Substitutions in a minibinder against a Methyloversatilis DUF4376 protein

The surface this binder covered on its target, a DUF4376 domain-containing protein from Methyloversatilis, included a short strand, the helical turn following it and a nonpolar patch on a nearby helix, with charged side chains further along the chain. All structures here were models, and computation rather than experiment decided whether binding rose, fell or held steady.

Target sequence: MGILYSAETGGFYLTRVHGDSIPQDAVNITADEHVSLLSGMSSGLRIVPGDGGVPLLQSPDEASIDELRGRKMLEIEQARDAAIVGGFDFNGTRFDSDAKSIQRINGAVTLSLLNPAFETDWITFDNSLVTLNATQLAGLGVAAGLHEKAQIFRARQLKDQALAATTREQLAAITW

Starting binder, 63 residues: MEYLLLVHFGDISLELLEDDSDGRYIFVKRKDDEYEYEFINAKSEDEAEEIFIEKAKEFKANQ

Predicted complex (target, then binder):
């Protein structure tokens, strides 16, 4: 894919799209260079022309609204991931929700479906011991699934709000 | 979210982003602080890029 940068316009161009409309000063860049420049821009750097019209990254004095949006998106994703593994409540007791704990819950649910008389001891979030029967294990499995879904759905809603935001104040108001 | 492509038409940029955590690709048309976005139905980065190129060609044709 032919990708070019014009120091005169500050813009990127594709041979497959722009054809003859590409500025005469434009220089070729690789796809890897293009992605690297865009990654720097999304993290808050500016793309500026260097020697020979070759684009380079430069630190700005103040974060742009696009940088703030990107920071908000990452903040939401980090909060979602922390919440997913941060435990959940079921019937007044808190249970672990890290990946291994979810695997154990799913395995116990499978055993309870195969044997309605299945019971097991369980170590809770605060290291207490409880005994769960098959009905309670099925409920625990449902609660675990709903917990994960709720965090994913919450994050998606907040990220959609961040995408729609047009002001710094609107972005700042979006919180976990 | 990561940028995959960004191209310009004057003061307008057309952008392709990937939200890897949600498995979504986003097409953005931006002018200054105003932008419009839509999700791209694609199963791979390569497919999303081809859809982006077709949308960019359509945009050029309507200029």
């Amino acid at each position: 894919m032919g990708i070019l940068y014009s120091a005169e316009t500050g813009g990127f161009y594709l041979t497959r799209v722009h054809g003859d409309s590409i500025p005469q000063d434009a220089v070729n860049i690789t796809a890897d260079e293009h992605v690297s420049l865009l990654s720097g821009m999304s993290s808050g750097l500016r793309i500026v022309p260097g020697d020979g019209g070759v684009p380079l990254l430069q630190s700005p004095d103040e974060a742009s609204i696009d940088e703030l949006r990107g920071r908000k998106m990452l903040e939401i994703e980090q909060a979602r991931d922390a919440a997913i593994v941060g435990g959940f409540d079921f019937n007044g007791t808190r249970f672990d929700s890290d990946a291994k704990s979810i695997q154990r819950i799913n395995g116990a649910v499978t055993l309870s479906l195969l044997n309605p008389a299945f019971e097991t001891d369980w170590i809770t979030f605060d290291n207490s011991l409880v005994t769960l029967n098959a009905t309670q294990l099925a409920g625990l499995g449902v609660a675990a699934g709903l917990h994960e879904k709720a965090q994913i759905f919450r994050a998606r809603q907040l990220k959609d709000q961040a995408l729609a935001a047009t002001t710094r104040e609107q972005l700042a108001a979006i919180t976990w | 979210m990561e940028y995959l492509l960004l191209v310009h038409f004057g003061d307008i940029s057309l952008e392709l982003l990937e939200d890897d955590s949600d498995g979504r690709y986003i097409f953005v048309k931006r002018k200054d602080d105003e932008y419009e976005y839509e999700f791209i139905n694609a199963k791979s980065e390569d497919e999303a890029e081809e859809i982006f190129i077709e949308k960019a060609k359509e945009f050029k044709a309507n200029q």

The binder's first strand paired with the target's backbone at Phe12 and lay against target Leu14, His18 and Leu38, while its helix covered target Arg16 and Val17. Each variant was built on and compared with the incumbent, the best design up to that point.

1. The variant p.Leu6Val + p.Glu50Ile + p.Phe52Tyr was predicted to bind much more weakly than the starting design, and it could not be placed reliably. Binder Leu6, in the first strand, had rested on target Leu38 and made a backbone hydrogen bond to His34. In the binder's helix, Glu50 had formed a salt bridge with target Arg16, while Phe52 only grazed target Leu14. Valine has less reach than leucine and isoleucine cannot pair with a charge, so either could have contributed.

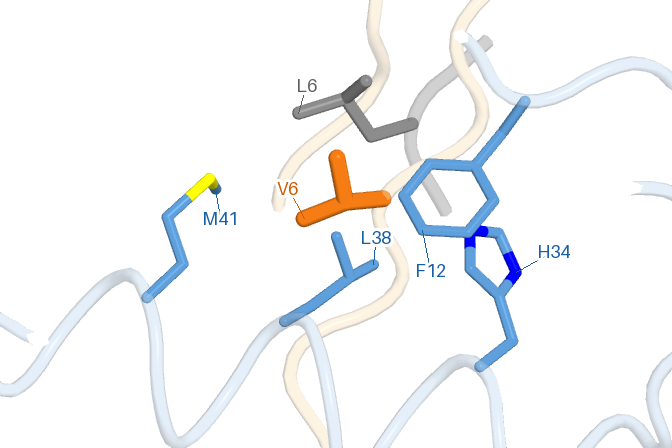
Here p.Leu6Val is laid onto the earlier pose near target His34 and Leu38, with the old side chain gray, the new one orange and target residues blue. Throughout, dashed lines are the polar contacts of just the one model drawn; the discussion ignores those that don't recur across predictions.

2. On its own, p.Arg30Tyr was predicted to stabilize the complex. Binder Arg30, in the third strand, had paired with target Asp66 but also sat near the like charge of Arg69. The binder settled into a shifted pose, in which Tyr30 lay against target Leu74. Exchanging mixed electrostatics for nonpolar packing may have helped, although the repositioning could have mattered as much as the ring itself. This variant became the incumbent.

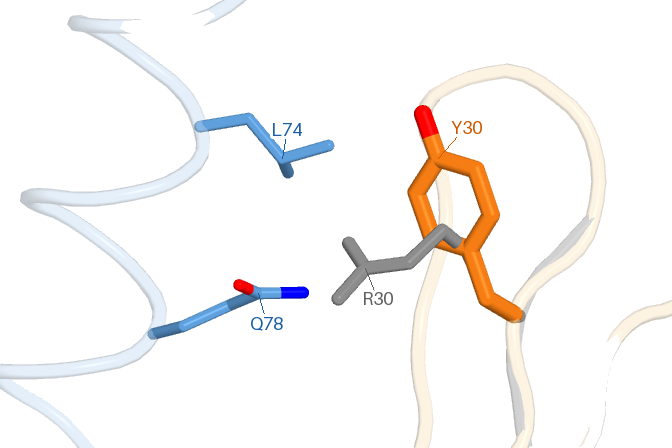
The p.Arg30Tyr site is shown with target Leu74 and Gln78, the old binder laid onto the new pose.

3. Weaker binding was predicted for p.Arg24His + p.Ile26Met + p.Lys57Trp. In the binder's third strand, His24 only brushed target Phe125, where arginine had packed, and Met26 reached target Gln78. In the helix, Trp57 stayed on target Val17 and replaced a like-charge approach to Arg16 with a hydrogen bond to its backbone. However, binder Ile53 lost target Met1, and binder Lys60 lost its bond to the His18 backbone. Those losses may have outweighed the gains.

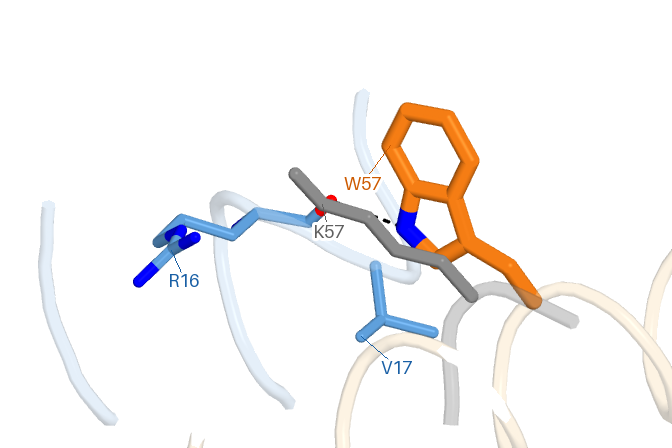
The p.Lys57Trp substitution is shown beside target Arg16 and Val17.

4. The substitution p.Tyr3Lys was predicted to be tolerated. Binder Tyr3 had spread across target Leu38, Met41 and Ser42, whereas lysine retained only Leu38. Its methylene chain can supply some nonpolar surface, which perhaps sufficed at this end of the first strand. With no clear gain, the incumbent kept tyrosine.

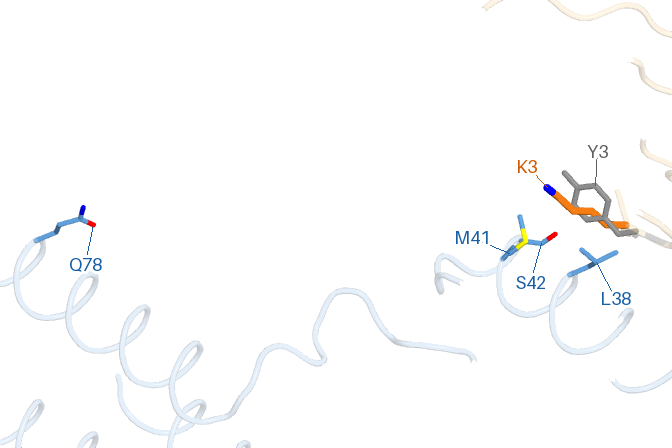
Target Leu38, Met41 and Ser42 are drawn around p.Tyr3Lys.

5. Together, p.Leu6Phe + p.Val7Glu + p.Glu15Gln were predicted to be severely damaging, and no dependable pose emerged. Binder Val7 had sat against target Leu14 and His18, where a carboxylate would probably be poorly solvated. The rigid ring at binder position 6 might also have fitted target Leu38 badly. Binder Glu15, in the second strand, had no lasting contact to lose.

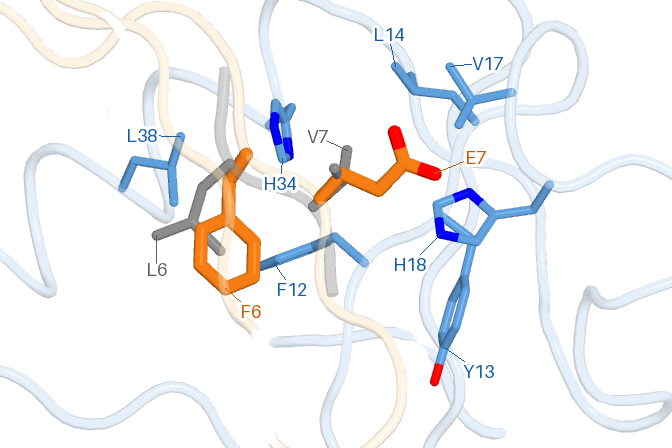
Both p.Leu6Phe and p.Val7Glu are overlaid on the earlier pose, near target Leu14, His18 and Leu38.

6. Predicted binding was essentially unchanged with p.Lys57Arg. Like the binder's lysine, arginine leaned on target Val17 and stayed near the positive charge of Arg16. It added a hydrogen bond to the Arg16 backbone, but an exposed bond competes with water and may be worth little. The substitution was not retained.

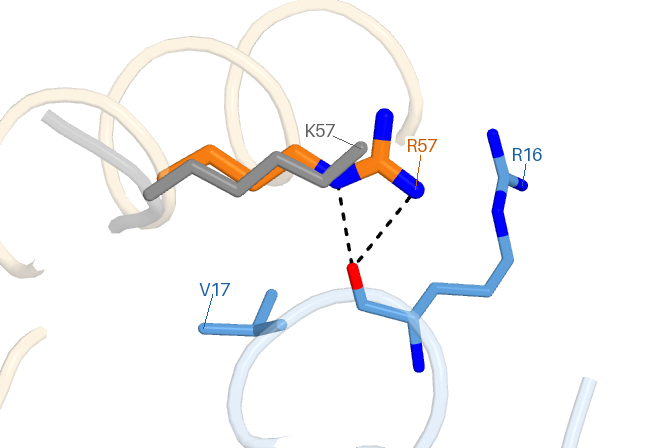
The p.Lys57Arg substitution appears next to target Arg16 and Val17.

7. The combination p.Leu6Gly + p.Val7Ile + p.Phe9Gln was predicted to destabilize the complex greatly. Binder Gly6 kept the backbone bond to target His34 but had no side chain to cover Leu38. Binder Ile7 extended to target Val17, while Gln9 gave up phenylalanine's packing on Val17 and His18 for contact with Tyr13 and a hydrogen bond to His18. The pose moved, and binder His8 lost target Gly11 and a bond to the Phe12 backbone, packing instead on Phe12, Leu38 and Met41. Removing hydrophobic bulk on both sides of position 7 plausibly unseated the strand.

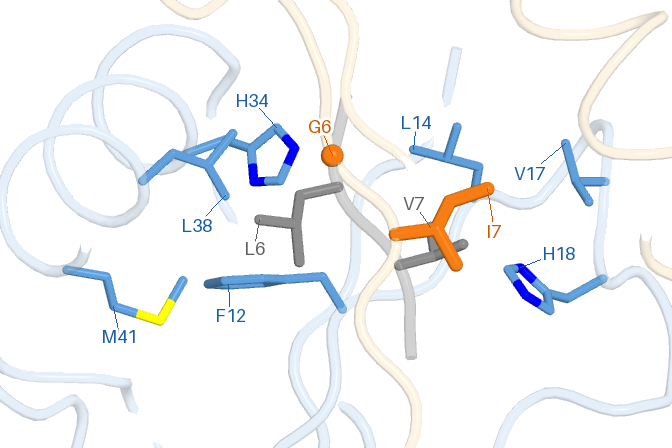
Target Leu14, Val17, His18 and Leu38 are drawn around p.Val7Ile and p.Leu6Gly.

8. Far weaker binding was predicted for p.Leu5Gln + p.Glu18Ser + p.Lys60Leu, which yielded no trustworthy placement. Binder Leu5 had touched target Met1, and binder Lys60 had hydrogen-bonded to the backbone of target Val17 and His18. Glutamine makes the former contact more polar, and leucine has no side-chain donor for the latter. Binder Glu18 had no persistent partner, so the other substitutions were the likelier causes.

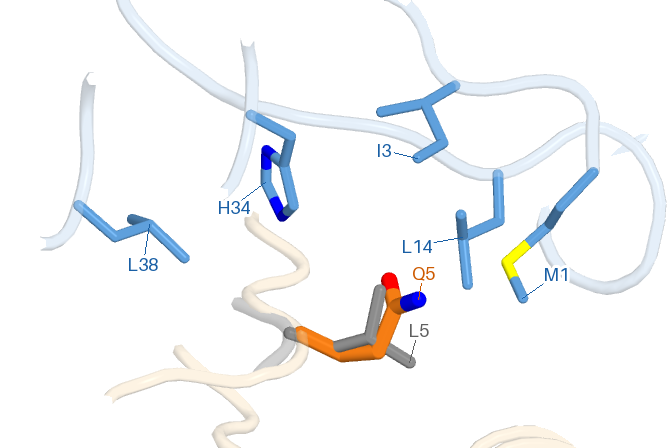
The p.Leu5Gln substitution is set onto the earlier pose near target Met1, Leu14 and Leu38.

9. With p.Arg24Trp + p.Lys57Gln + p.Lys60Glu, the binder was predicted to bind more weakly. Its Trp24 failed to hold arginine's contact with target Phe125, while its Gln57 stayed on target Val17 and bonded to the Arg16 backbone. Binder Glu60 touched target Val17 and bonded to Ser21, giving up lysine's bonds to the Val17 and His18 backbone. The pose shifted, and binder Tyr3 left target Ser42. Carbonyls at the end of a helical turn generally suit an amine better than a carboxylate, which may explain part of the decline.

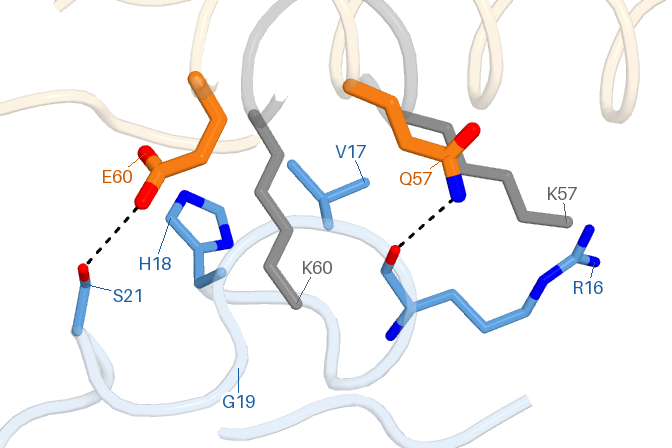
Both p.Lys60Glu and p.Lys57Gln are shown with target Arg16, Val17, His18 and Ser21.

10. The single substitution p.Leu4Ile was predicted to be tolerated, with no real gain. Either side chain at this first-strand position only skimmed target His34, Val35 and Leu38, so moving the branch point probably altered little at the interface. The incumbent stood.

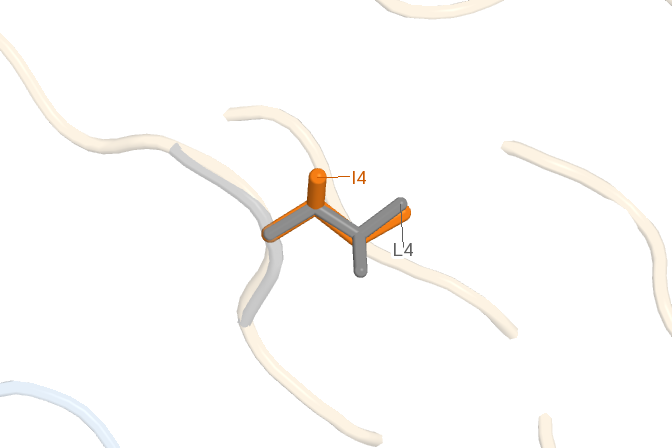
The p.Leu4Ile site is shown, with no target residue near enough to be drawn.

11. The variant p.Glu2Arg + p.Leu6Met + p.Val7Ile was predicted to bind more tightly. Binder Met6 preserved the backbone bond to target His34 and the packing on Leu38, and it also reached Met41. Binder Ile7 added target Phe12 and Val17 to valine's contacts with Leu14 and His18. Neither side chain at binder position 2 engaged the target steadily. Fuller nonpolar packing was a reasonable explanation, but no substitution could be credited alone, and Ile7 had also been present in variant 7. All three were carried forward in the new incumbent.

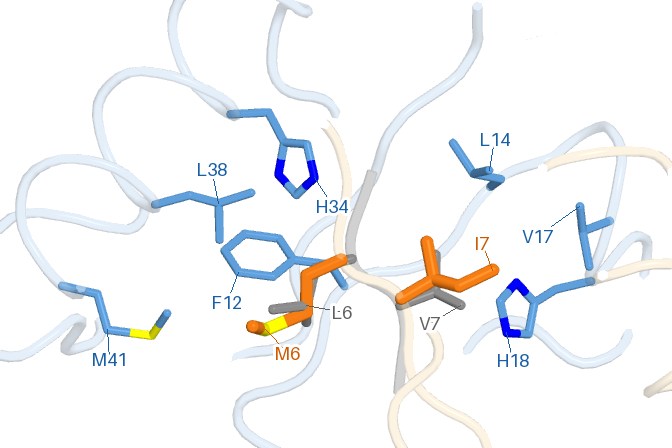
Target Phe12, Leu14, Val17, Leu38 and Met41 are drawn around p.Val7Ile and p.Leu6Met.

12. Combining p.Leu5Tyr + p.Tyr37Lys + p.Ile53Gln was predicted to be highly damaging, and left the pose uncertain. Binder Tyr37, in the fourth strand, had lain across target Asp81, Ala82 and Val85. Lysine might pair with the aspartate but would cover the nonpolar neighbors less well. Binder Leu5 and Ile53 had both touched target Met1, with Ile53 also meeting Arg16, so several packing sites were altered at once.

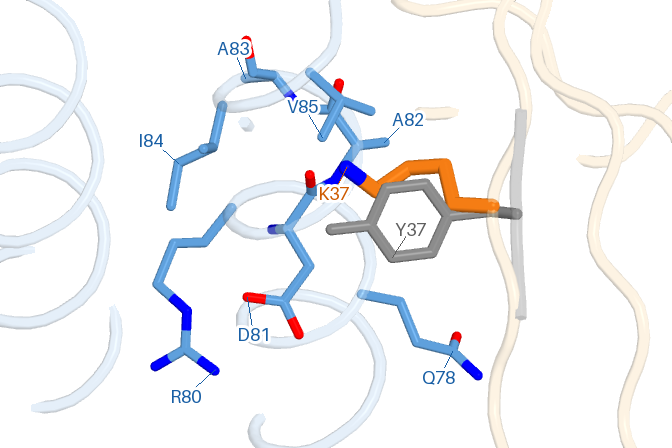
The p.Tyr37Lys substitution is superposed on the earlier pose beside target Asp81, Ala82 and Val85.

13. By itself, p.Asn41Asp was predicted to weaken binding sharply, with no reliable pose. Binder Asn41 sat in a loop and had no steady contact with the target, so the contacts did not explain this result. An effect of the added charge on the binder's own loop was possible, but remained a guess.

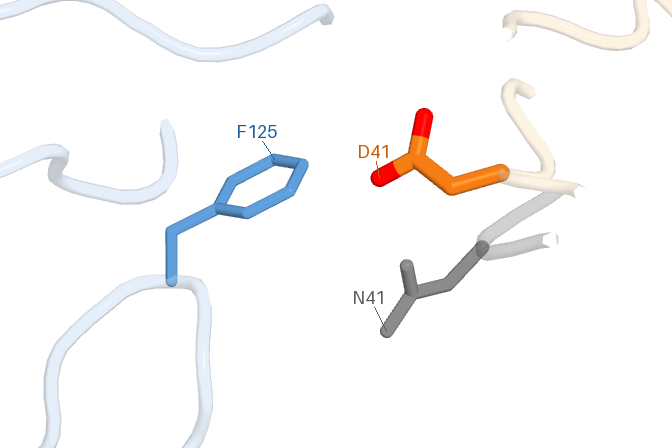
The p.Asn41Asp substitution is laid onto the earlier pose, with target Phe125 drawn.

14. A large destabilization of the complex was predicted for p.Tyr30Glu + p.Tyr35Ala + p.Lys60Pro, and the binder had no convincing placement. Its Tyr30 had covered target Leu74, and its Tyr35 had rested on target Gln78 and Asp81, hydrogen-bonding to the latter. Both rings were removed. Proline also could not replace binder Lys60's bonds to the target's Val17 and His18 backbone, and it may have distorted the binder's helix.

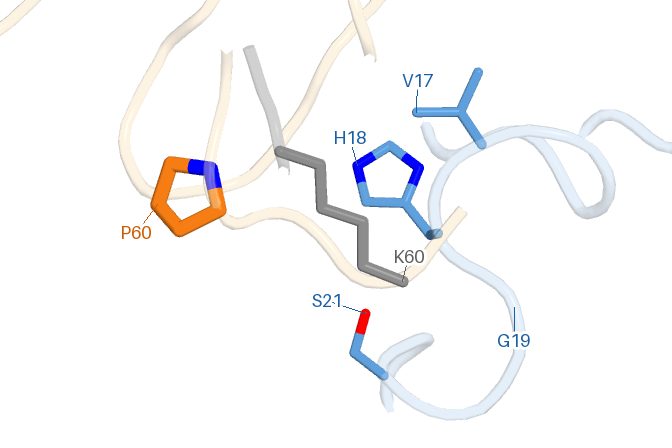
The p.Lys60Pro substitution is overlaid on the earlier pose near target Val17 and His18.

15. The set p.His8Gly + p.Glu50Asp + p.Ile53Leu was predicted to bind far more weakly and could not be positioned with confidence. Binder His8 had packed on target Gly11, paired backbone to backbone with Phe12, and made further hydrogen bonds to Phe12 and His18. Glycine removes the side chain and favors strands poorly, making it a natural suspect. Still, the shorter Asp50 might have missed target Arg16, and Leu53 might have fitted differently against target Met1 and Arg16.

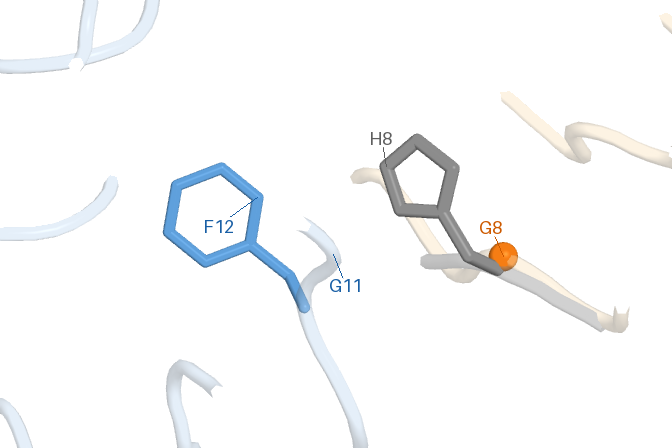
The p.His8Gly substitution is placed on the earlier pose beside target Gly11 and Phe12.

16. Alone, p.Tyr35Ile was predicted to leave binding about the same. Isoleucine kept none of the binder tyrosine's contacts with target Gln78 and Asp81. Binder Tyr30, Tyr37 and Glu49 also lost touch with target Leu74, Val85 and Met1, respectively. That so much could go without a clear penalty suggested these contacts were secondary. Tyr35 stayed in the incumbent.

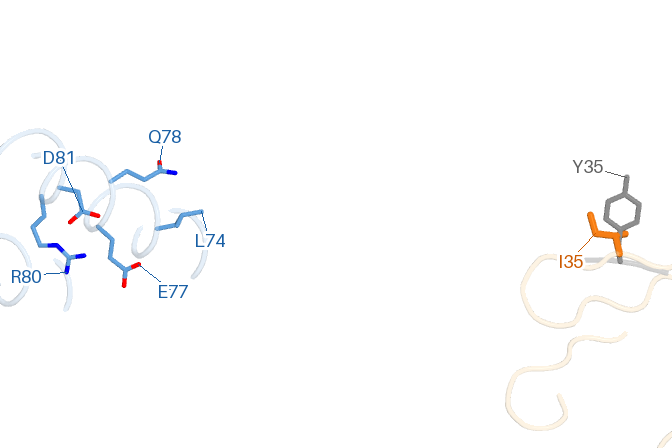
Target Leu74, Gln78 and Asp81 are drawn around p.Tyr35Ile.

17. The trio p.Leu5Ile + p.Tyr35Phe + p.Glu50Ser was predicted to be damaging. Binder Ile5 left target Met1 and only grazed Leu14, His34 and Leu38, while binder Phe35 had no stable contact. Ser50 lost the salt bridge to target Arg16, and binder Ile53 and Lys57 also drew away from that arginine. Binder Ile7 lost target Val17. Since variant 16 had tolerated losing the Tyr35 contacts, the changes at positions 5 and 50 seemed likelier causes.

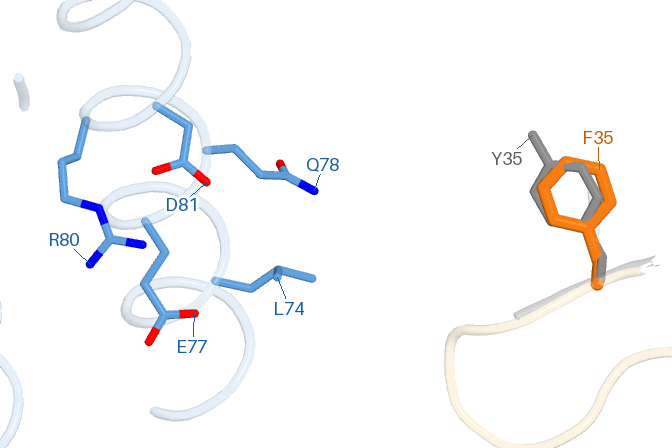
The p.Tyr35Phe substitution is shown near target Gln78 and Asp81.

18. The substitution p.Ile7Glu was predicted to destabilize the complex severely, leaving no credible pose. Binder Ile7 had nestled among target Phe12, Leu14, Val17 and His18, and a charge there would probably pay heavily for shedding water. This isolated change also suggested that Glu7 could have been enough to account for variant 5.

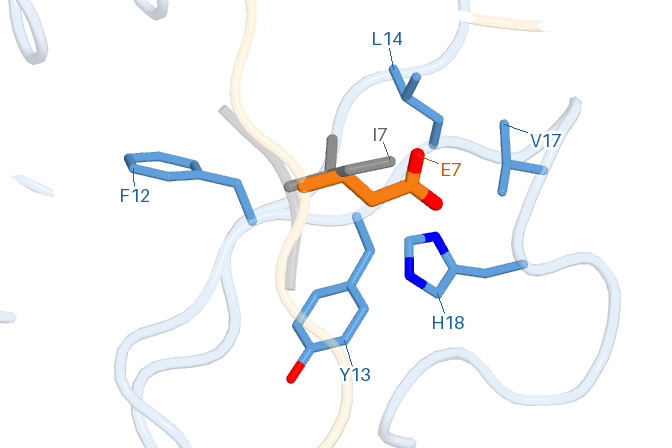
The p.Ile7Glu substitution is laid onto the earlier pose among target Phe12, Leu14, Val17 and His18.

The best design overall was variant 11, carrying p.Glu2Arg + p.Leu6Met + p.Val7Ile + p.Arg30Tyr. It was predicted to bind much more tightly than the starting design, with a confidently modelled interface.

Final sequence: MRYLLMIHFGDISLELLEDDSDGRYIFVKYKDDEYEYEFINAKSEDEAEEIFIEKAKEFKANQ

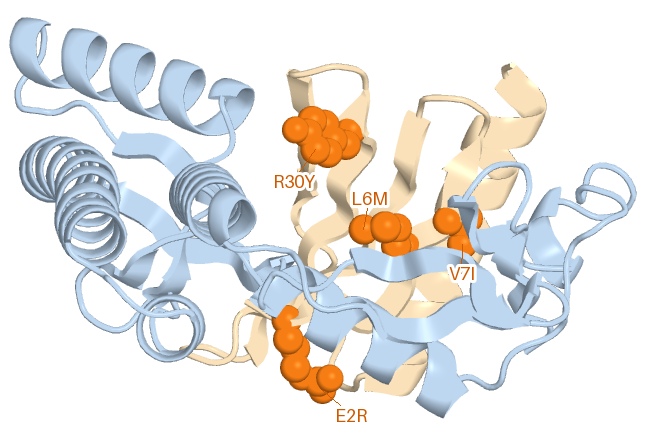
The whole final complex is shown with the target pale blue, the binder pale orange and the side chains that differ from the start as orange spheres.

For this target, the predictions favored a binder strand paired with target Phe12 and lined with nonpolar side chains. The clearest requirement was at binder position 7, where a branched hydrophobe suited target Leu14 and His18 and glutamate did not. The preferred design also had a long, flexible hydrophobe at position 6 against target Leu38 and Met41, histidine at 8 and an aromatic ring at 9. Tyrosine was favored over arginine at position 30, near target Leu74.

The predictions also leaned toward keeping binder Leu5 on target Met1, Glu50 and Ile53 at target Arg16, a donor such as Lys60 at the Val17 and His18 backbone, and Tyr37 on target Ala82 and Val85, although these were only ever changed in combination. Binder positions 3, 4, 35 and 57 each accepted a substitution without predicted benefit. The changes to avoid were a negative charge at position 7, aspartate at 41 for reasons that stayed unclear and, less certainly, glycine in the pairing strand.